Nanobody replacements against a BON domain-containing protein

The target was a BON domain-containing protein from Desulfocurvibacter africanus: MNDEVKKLAAIIEHMTSMARKHAASHCELGWWVVLCGGALEPDDFDQRERMRERLVELVRELGIPLQEHVWVWDELNQAQLVVGRFPSYEQAMDKAELLSERIKNVCDGVAVRVMQELEEGRG

The starting nanobody, numbered sequentially rather than by an antibody scheme, was: EVQLVESGGGLVQAGESLRLSCAASGSTSGIAMMGWYRQPPGKQREGVAAIYSFSGRYYAESVKGRFAISKANAKNTVYLQMNSLRPEDTAVYYCKVLRGYYFYWGQGTQVTVSS

Structure prediction before any mutation:
């Protein structure tokens, strides 16, 4: 096998490996449907807990099935509760639209959004 | 159904440390929150510290810098490290867990800090 064929084969192998790593990373994360509730006071532990408890009570009262009970990082000082996980963005958006319609007729100040699942890590 | 058992309470002098433990048993998959509350003598129960999935750790202002909440490798146990204890930290300490739609409480462990 001459040098040109070996060189081409090495390039193809490198590009294939990079594509596999990229694809594997994307396939491992799903999409979350998130309820966004009331404001959280930065320095009032009990108020923050009351707002989160209100979201859990709302989910129970509305009969929203919960397989994922994950609180999202609240850097914006807003209660955020994951209420569903889906393999695709489209499935998550379909669910979010249904929940938005149910919630707007029952409760003010709670919004529904879709986000990509956060990877649990050292961060 | 989750059962919670607190331990590690006792009598200490001001300035000393204690470490509380709360072991969860029963149906423990899907725990979204673990935390500590306390009820001082003659007062209402108040929040002390909590751990949430991606929200990190939260503390009441009165214990920030002195108390630390943590979880063991087995996700069924939460700890409260209490340093620089003061007489006003005297209370029954309760573990609280959120699983599914419901909150579960432990039976409590007494912490008494003498001056």
């Amino acid at each position: 096998m001459n040098d040109e064929v070996k060189k081409l084969a090495a390039i193809i192998e490198h590009m294939t490996s990079m594509a596999r790593k990229h694809a594997a990373s994307h396939c491992e994360l799903g999409w979350w449907v998130v309820l966004c509730g009331g404001a959280l006071e930065p320095d009032d532990f009990d108020q923050r807990e009351r707002m989160r408890e209100r979201l859990v009570e709302l989910v129970r009262e509305l009969g929203i099935p919960l397989q994922e009970h994950v609180w999202v990082w609240d850097e914006l000082n807003q209660a955020q509760l994951v209420v569903g996980r889906f393999p695709s963005y489209e499935q998550a958006m379909d669910k979010a639209e249904l929940l938005s319609e149910r919630i707007k007729n029952v409760c003010d100040g709670v919004a529904v959004r879709v986000m990509q699942e956060l990877e649990e890590g050292r961060g | 159904e989750v059962q919670l058992v607190e331990s590690g309470g006792g009598l200490v002098q001001a300035g000393e440390s204690l470490r509380l433990s709360c072991a969860a048993s029963g149906s423990t998959s899907g725990i979204a929150m673990m935390g500590w509350y306390r009820q001082p003598p003659g007062k209402q129960r108040e929040g002390v510290a909590a751990i949430y999935s991606f929200s990190g750790r939260y503390y009441a202002e009165s214990v920030k810098g002195r108390f630390a909440i943590s979880k063991a490798n087995a996700k069924n146990t939460v700890y409260l490290q209490m340093n620089s204890l003061r007489p006003e930290d005297t209370a029954v300490y309760y573990c609280k867990v959120l699983r599914g739609y419901y909150f579960y409480w432990g039976q409590g462990t007494q912490v008494t800090v003498s001056s």

All structures and binding effects described here came from computation, with no experimental measurement.

The first design combined Y59I, L98M and Y102E, and predicted affinity decreased. In the binder's CDR3 loop, methionine kept leucine's contacts with target V56 and W71, but glutamate gave up tyrosine's packing against target R60. Binder position 59 had hardly touched the target, while elsewhere binder G47 lost its backbone hydrogen bond to target D46. The starting sequence remained the working design.

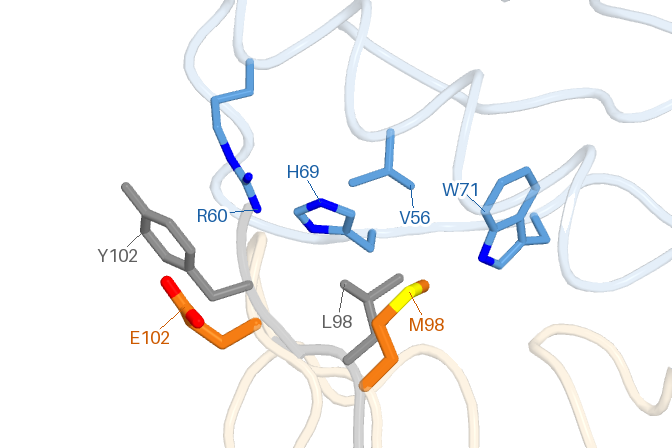
L98M and Y102E are shown with old side chains gray, new ones orange, and target V56, R60, H69 and W71 blue. In every panel, a dashed line is a polar contact in that particular model; the text counts only contacts that most of the models share.

A50F with Y102A was predicted to diminish binding greatly. The original residues had rested against target F45 and R60, respectively. No reliable pose emerged, so the idea that phenylalanine overcrowded a space suited to alanine remained an inference.

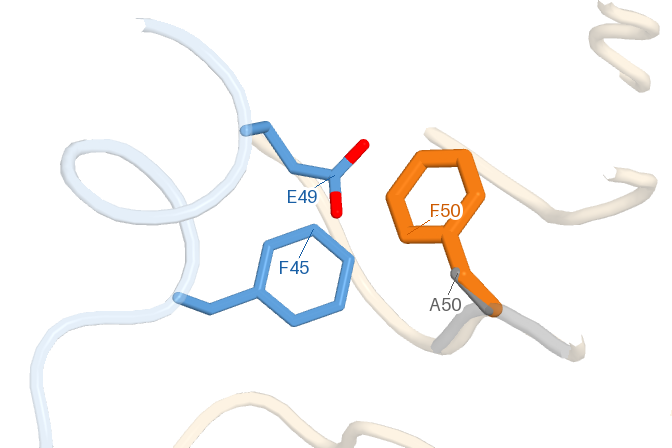
A50F is overlaid on the earlier design's pose beside target F45 and E49.

For Y52F with Y102D, the predicted effect was negative. Phenylalanine still lay against target R52 and W71 but, lacking a hydroxyl, lost the hydrogen bond to target E49, a plausible cost. Binder position 102 also let go of target R60, and binder S53 of target V70.

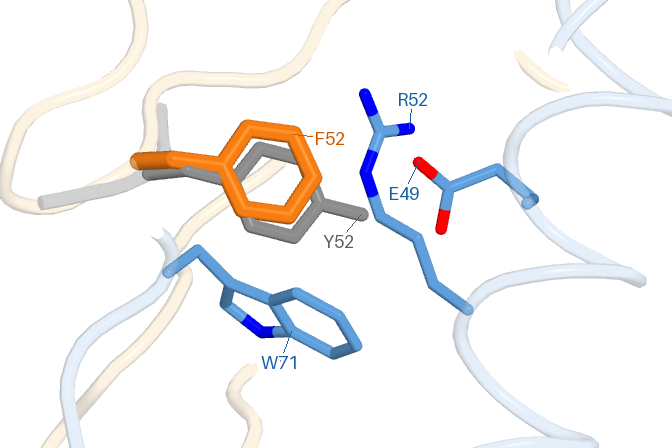
Y52F appears with target E49, R52 and W71.

G56S with F103Y was predicted to boost binding. Serine settled against target W73, which glycine had only grazed, while tyrosine preserved the ring's contact with target E53. In CDR2, binder S53 gained a hydrogen bond to the backbone of target W71, and binder Y58 exchanged one with target R48 for one with the backbone of P42. Either replacement could have helped, and both entered the working design.

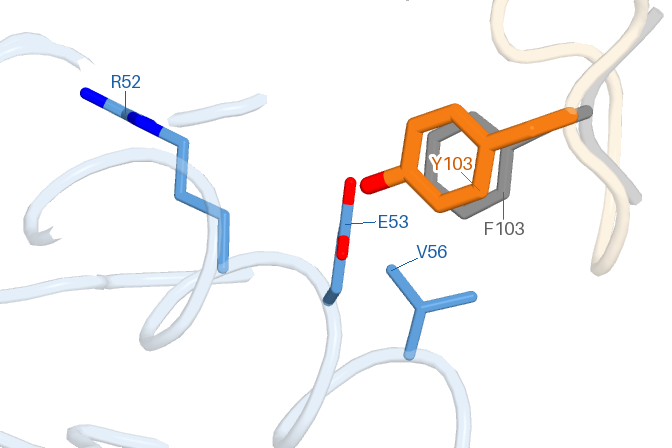
F103Y is shown beside target R52, E53 and V56.

With A32S and Y101T, predicted affinity increased. Serine in CDR1 retained the contact with target H69 and added a hydrogen bond to W71, suggesting that a small polar group suited this spot. Threonine stayed against target V59 and L66 and hydrogen-bonded through its backbone to R60, although tyrosine's bond to the backbone of target I64 disappeared. Both replacements were carried forward.

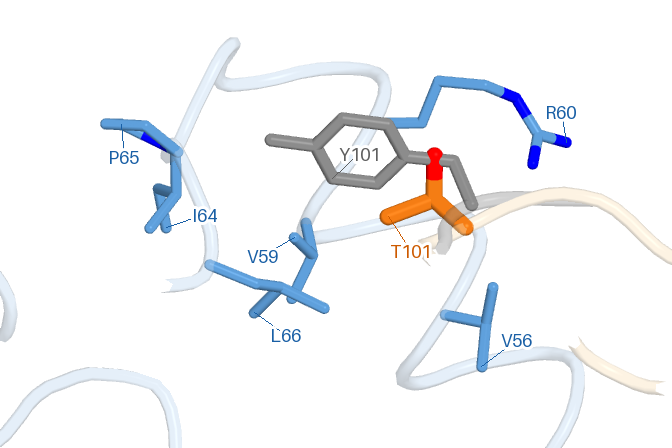
Y101T appears among target V59, R60, I64 and L66.

G30S, S53L and F54L together had a strongly negative predicted effect. Both leucines touched target V70, but position 53 lost its hydrogen bond to the target W71 backbone, and position 54 lost target W73, L118 and E120. Position 30 remained peripheral. Binder S32 also lost its bond to target W71, so the bulkier residue at 53 may have disturbed the neighboring fit.

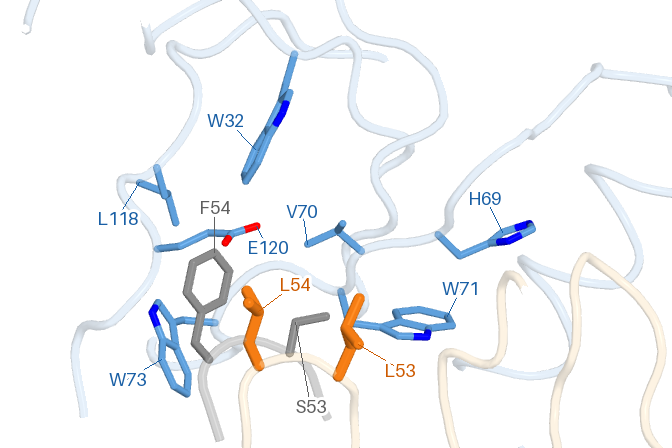
S53L and F54L are drawn with target V70, W71, W73, L118 and E120.

Pairing S53Y with F54T sharply decreased predicted affinity. Tyrosine lay against target V70, while threonine only brushed the surface. Binder positions 32 and 53 again lost their hydrogen bonds to target W71, strengthening the suspicion that a large side chain at 53 fitted poorly beside this target strand.

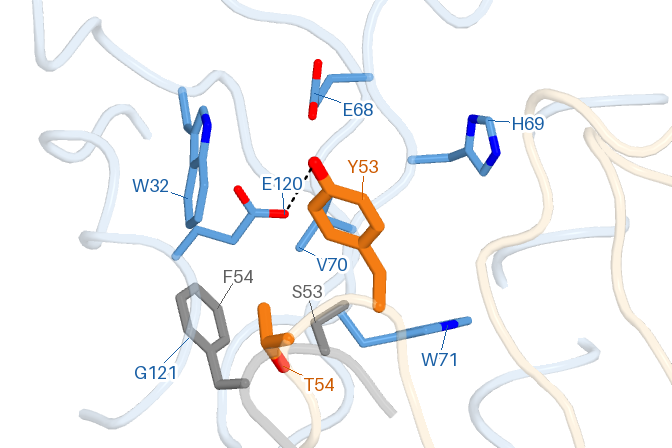
S53Y and F54T appear near target V70, W71 and G121.

S53D with Y103M was predicted to diminish binding substantially. Aspartate preserved serine's contacts, though placing a charge beside nonpolar target V70 may have been costly. Methionine kept target E53 but lost the V56 contact that tyrosine had acquired. Binder S32, L98 and Y102 also lost packing, so the damage could not be assigned to one site.

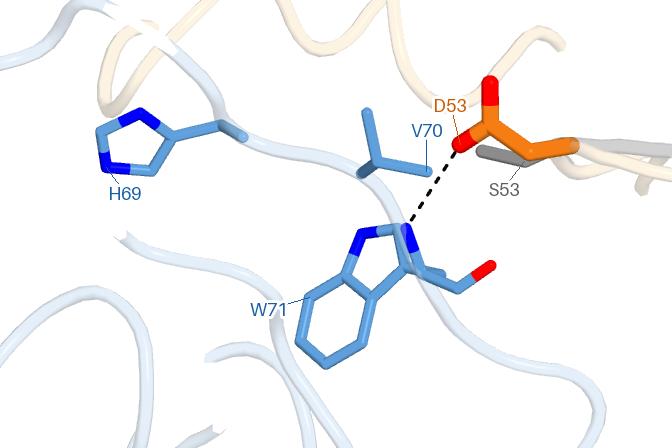
S53D is shown with target H69, V70 and W71.

The next design carried S32A, Y52F and T101Y, and its predicted effect was negative. Restoring tyrosine at 101 recovered the hydrogen bond to the target I64 backbone. However, removing the hydroxyls at binder positions 32 and 52 removed their bonds to target W71 and E49. A new bond from binder Y37 to target E49 apparently did not compensate.

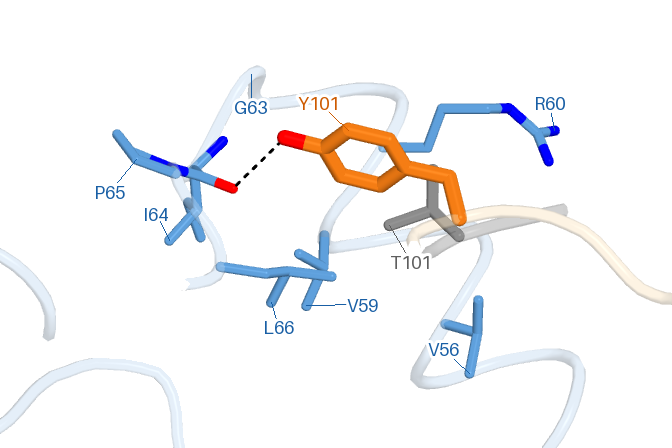
T101Y is drawn beside target V59, R60, I64 and L66.

G30R, Y52R and Y102F left predicted affinity essentially unchanged. Arginine at 30 leaned on target H69, and phenylalanine maintained the contact with target R60. Arginine at binder position 52 kept the packing there and formed a salt bridge with target E49, but approached the target's own positively charged R52. Attraction and repulsion may have balanced, and the working design stayed as it was.

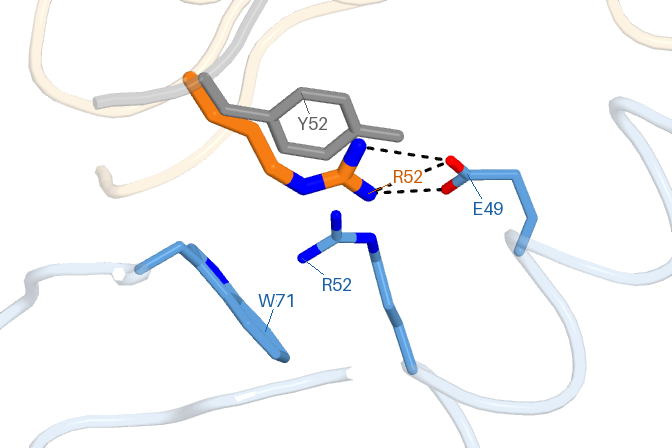
Binder replacement Y52R appears with target E49, R52 and W71.

For S56Y with Y58G, the predicted effect was neutral. Glycine surrendered tyrosine's packing against target P42, F45 and R48 and its hydrogen bonds to the nearby target backbone. Position 56, which lacked a stable contact in the working design, now touched target W73 and hydrogen-bonded to R48 and D74. One tyrosine seemed to compensate for the other, and neither replacement was kept.

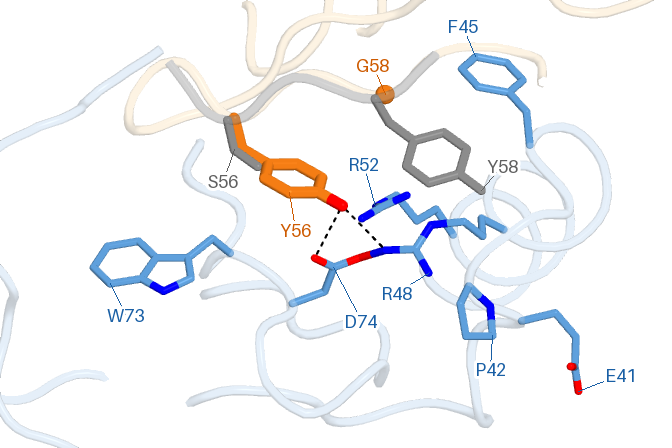
S56Y and Y58G are shown among target P42, F45, R48, W73 and D74.

S53T, F54P and Y58D together were predicted to boost binding. Aspartate formed salt bridges with target R48 and R52 while resting against F45 and W73, a good chemical match for that positive patch. Threonine hydrogen-bonded to the target H69 backbone and made a backbone-to-backbone bond with W71. Proline gave up most of phenylalanine's packing, which suggested that those contacts were dispensable in this setting. The individual contributions could not be separated, and all three replacements joined the working design.

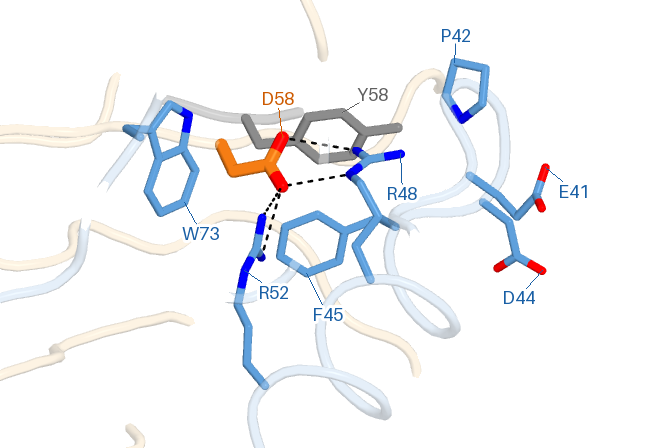
Y58D appears with target F45, R48, R52 and W73.

With Y52Q and Y103D, predicted affinity decreased steeply. Binder Y52 had hydrogen-bonded to target E49 and nestled against R52, W71 and W73, while binder Y103 had covered target E53 and V56. The new design could not be placed reliably. Losing both rings and bringing an acid near target E53 were possible causes.

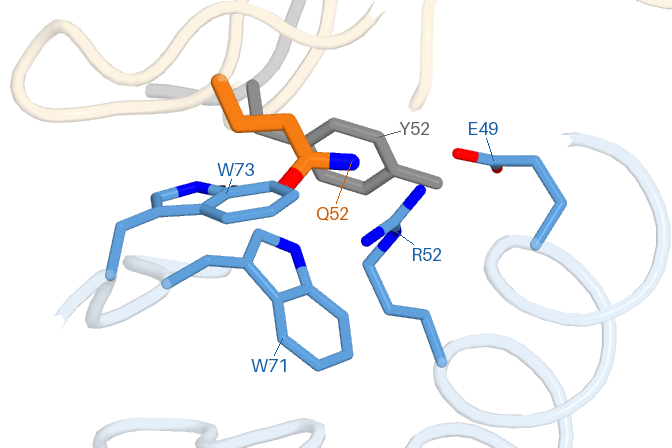
Y52Q is drawn with target E49, R52, W71 and W73.

Combining Y52F and L98D had a large negative predicted effect. Phenylalanine again lost the bond to target E49. Aspartate hydrogen-bonded to target H69 but abandoned leucine's packing against V56 and W71, a hydrophobic surface probably ill suited to a charge. The hydrogen bonds from binder S32 and T53 vanished too.

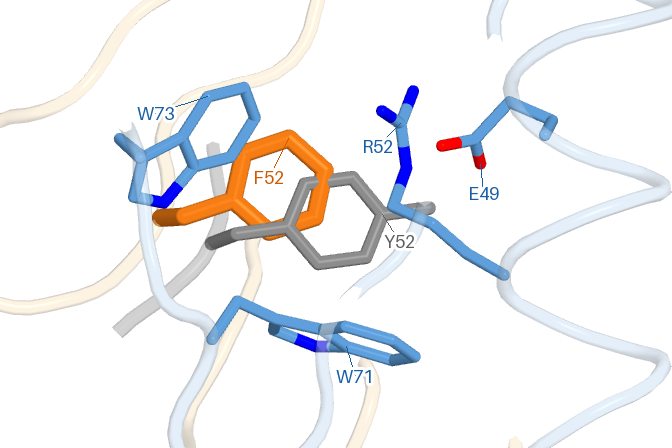
Y52F is shown beside target E49, R52, W71 and W73.

M33F, Y59F and Y102N were predicted to diminish binding greatly. Phenylalanine at 33 pressed against target E49, which methionine had scarcely reached. Position 59 kept its backbone bond to target R48, and asparagine lost target R60. Indirect changes may have mattered more: binder S32 lost its bond to target W71, binder E61 lost its salt bridge to target R48, and binder D58 approached the like charge of target E49.

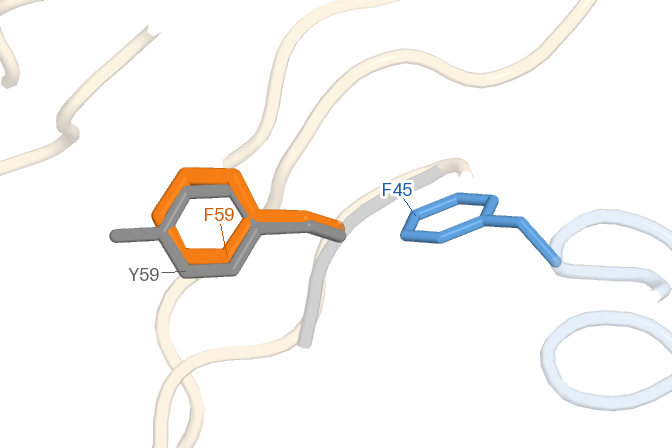
Y59F appears next to target F45.

S55D with Y102D made no appreciable difference to predicted affinity. Position 55 had no lasting contact before or after, while aspartate at 102 only skimmed target R60. Tyrosine's packing there therefore seemed nonessential, making its loss a weak explanation for the earlier declines. Neither replacement was retained.

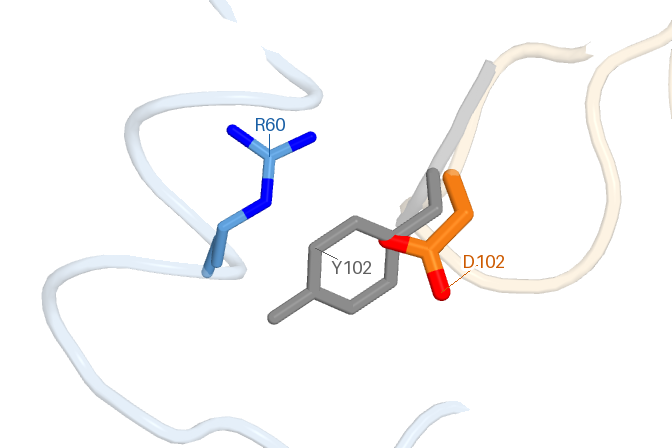
Y102D is shown with target R60.

With D58R and Y59F, predicted affinity decreased. Arginine still lay against target F45 and W73, but the salt bridges to R48 and R52 gave way to a like-charge encounter with target R52. Binder positions 59 and 61 also lost their links to target R48. Charge reversal was the likeliest cause, although it was not tested alone.

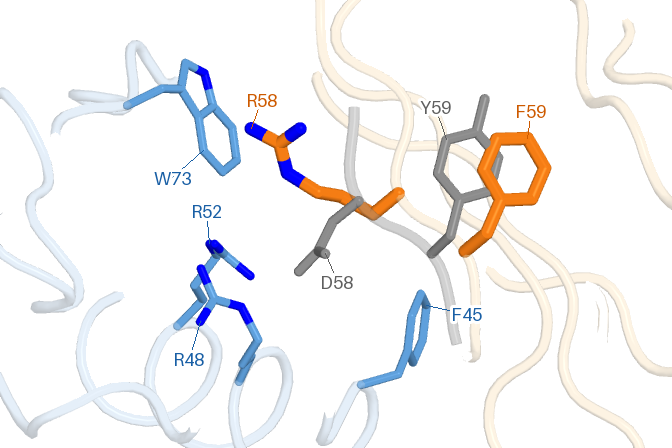
D58R and Y59F appear with target F45, R48, R52 and W73.

The best design overall carried A32S, S53T, F54P, G56S, Y58D, Y101T and F103Y. Its predicted affinity was far above that of the start, and its interface was modelled with confidence.

Its sequence was: EVQLVESGGGLVQAGESLRLSCAASGSTSGISMMGWYRQPPGKQREGVAAIYTPSSRDYAESVKGRFAISKANAKNTVYLQMNSLRPEDTAVYYCKVLRGTYYYWGQGTQVTVSS

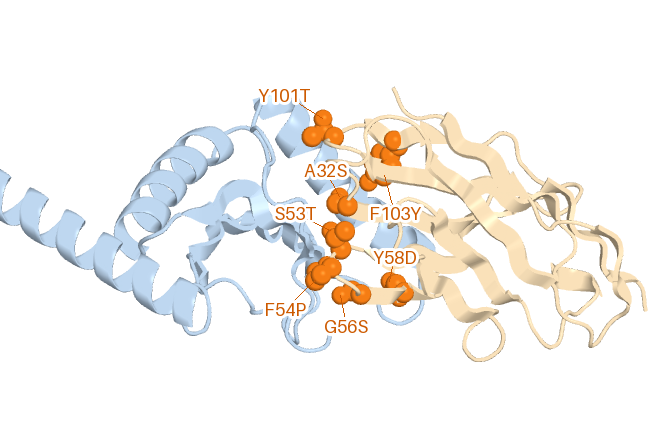
The whole final complex is shown with the target pale blue, the binder pale orange, and side chains that differ from the start as orange spheres.

Taken together, the predictions favored a binder that matched the target's charged helix and hydrogen-bonded around target W71, although every preference was inferred from combined replacements. Along the helix, they favored aspartate at binder position 58 facing target R48 and R52, supported by salt bridges from binder E61 to target R48 and binder K96 to target E53. Binder position 52 called for a side chain that could both pack and bond to target E49, with tyrosine retained and arginine tolerated. Near target H69 and W71, the preferred residues were small and hydroxyl-bearing: serine at 32 and threonine or serine at 53. In CDR3, leucine at 98, threonine at 101 and tyrosine at 103 covered target E53, V56, V59 and R60, while positions 55 and 102 appeared more permissive.

The predictions argued against bulk at binder positions 33, 50 and 53, acids at 53, 98 and 103, a positive charge at 58, and phenylalanine in place of tyrosine at 52.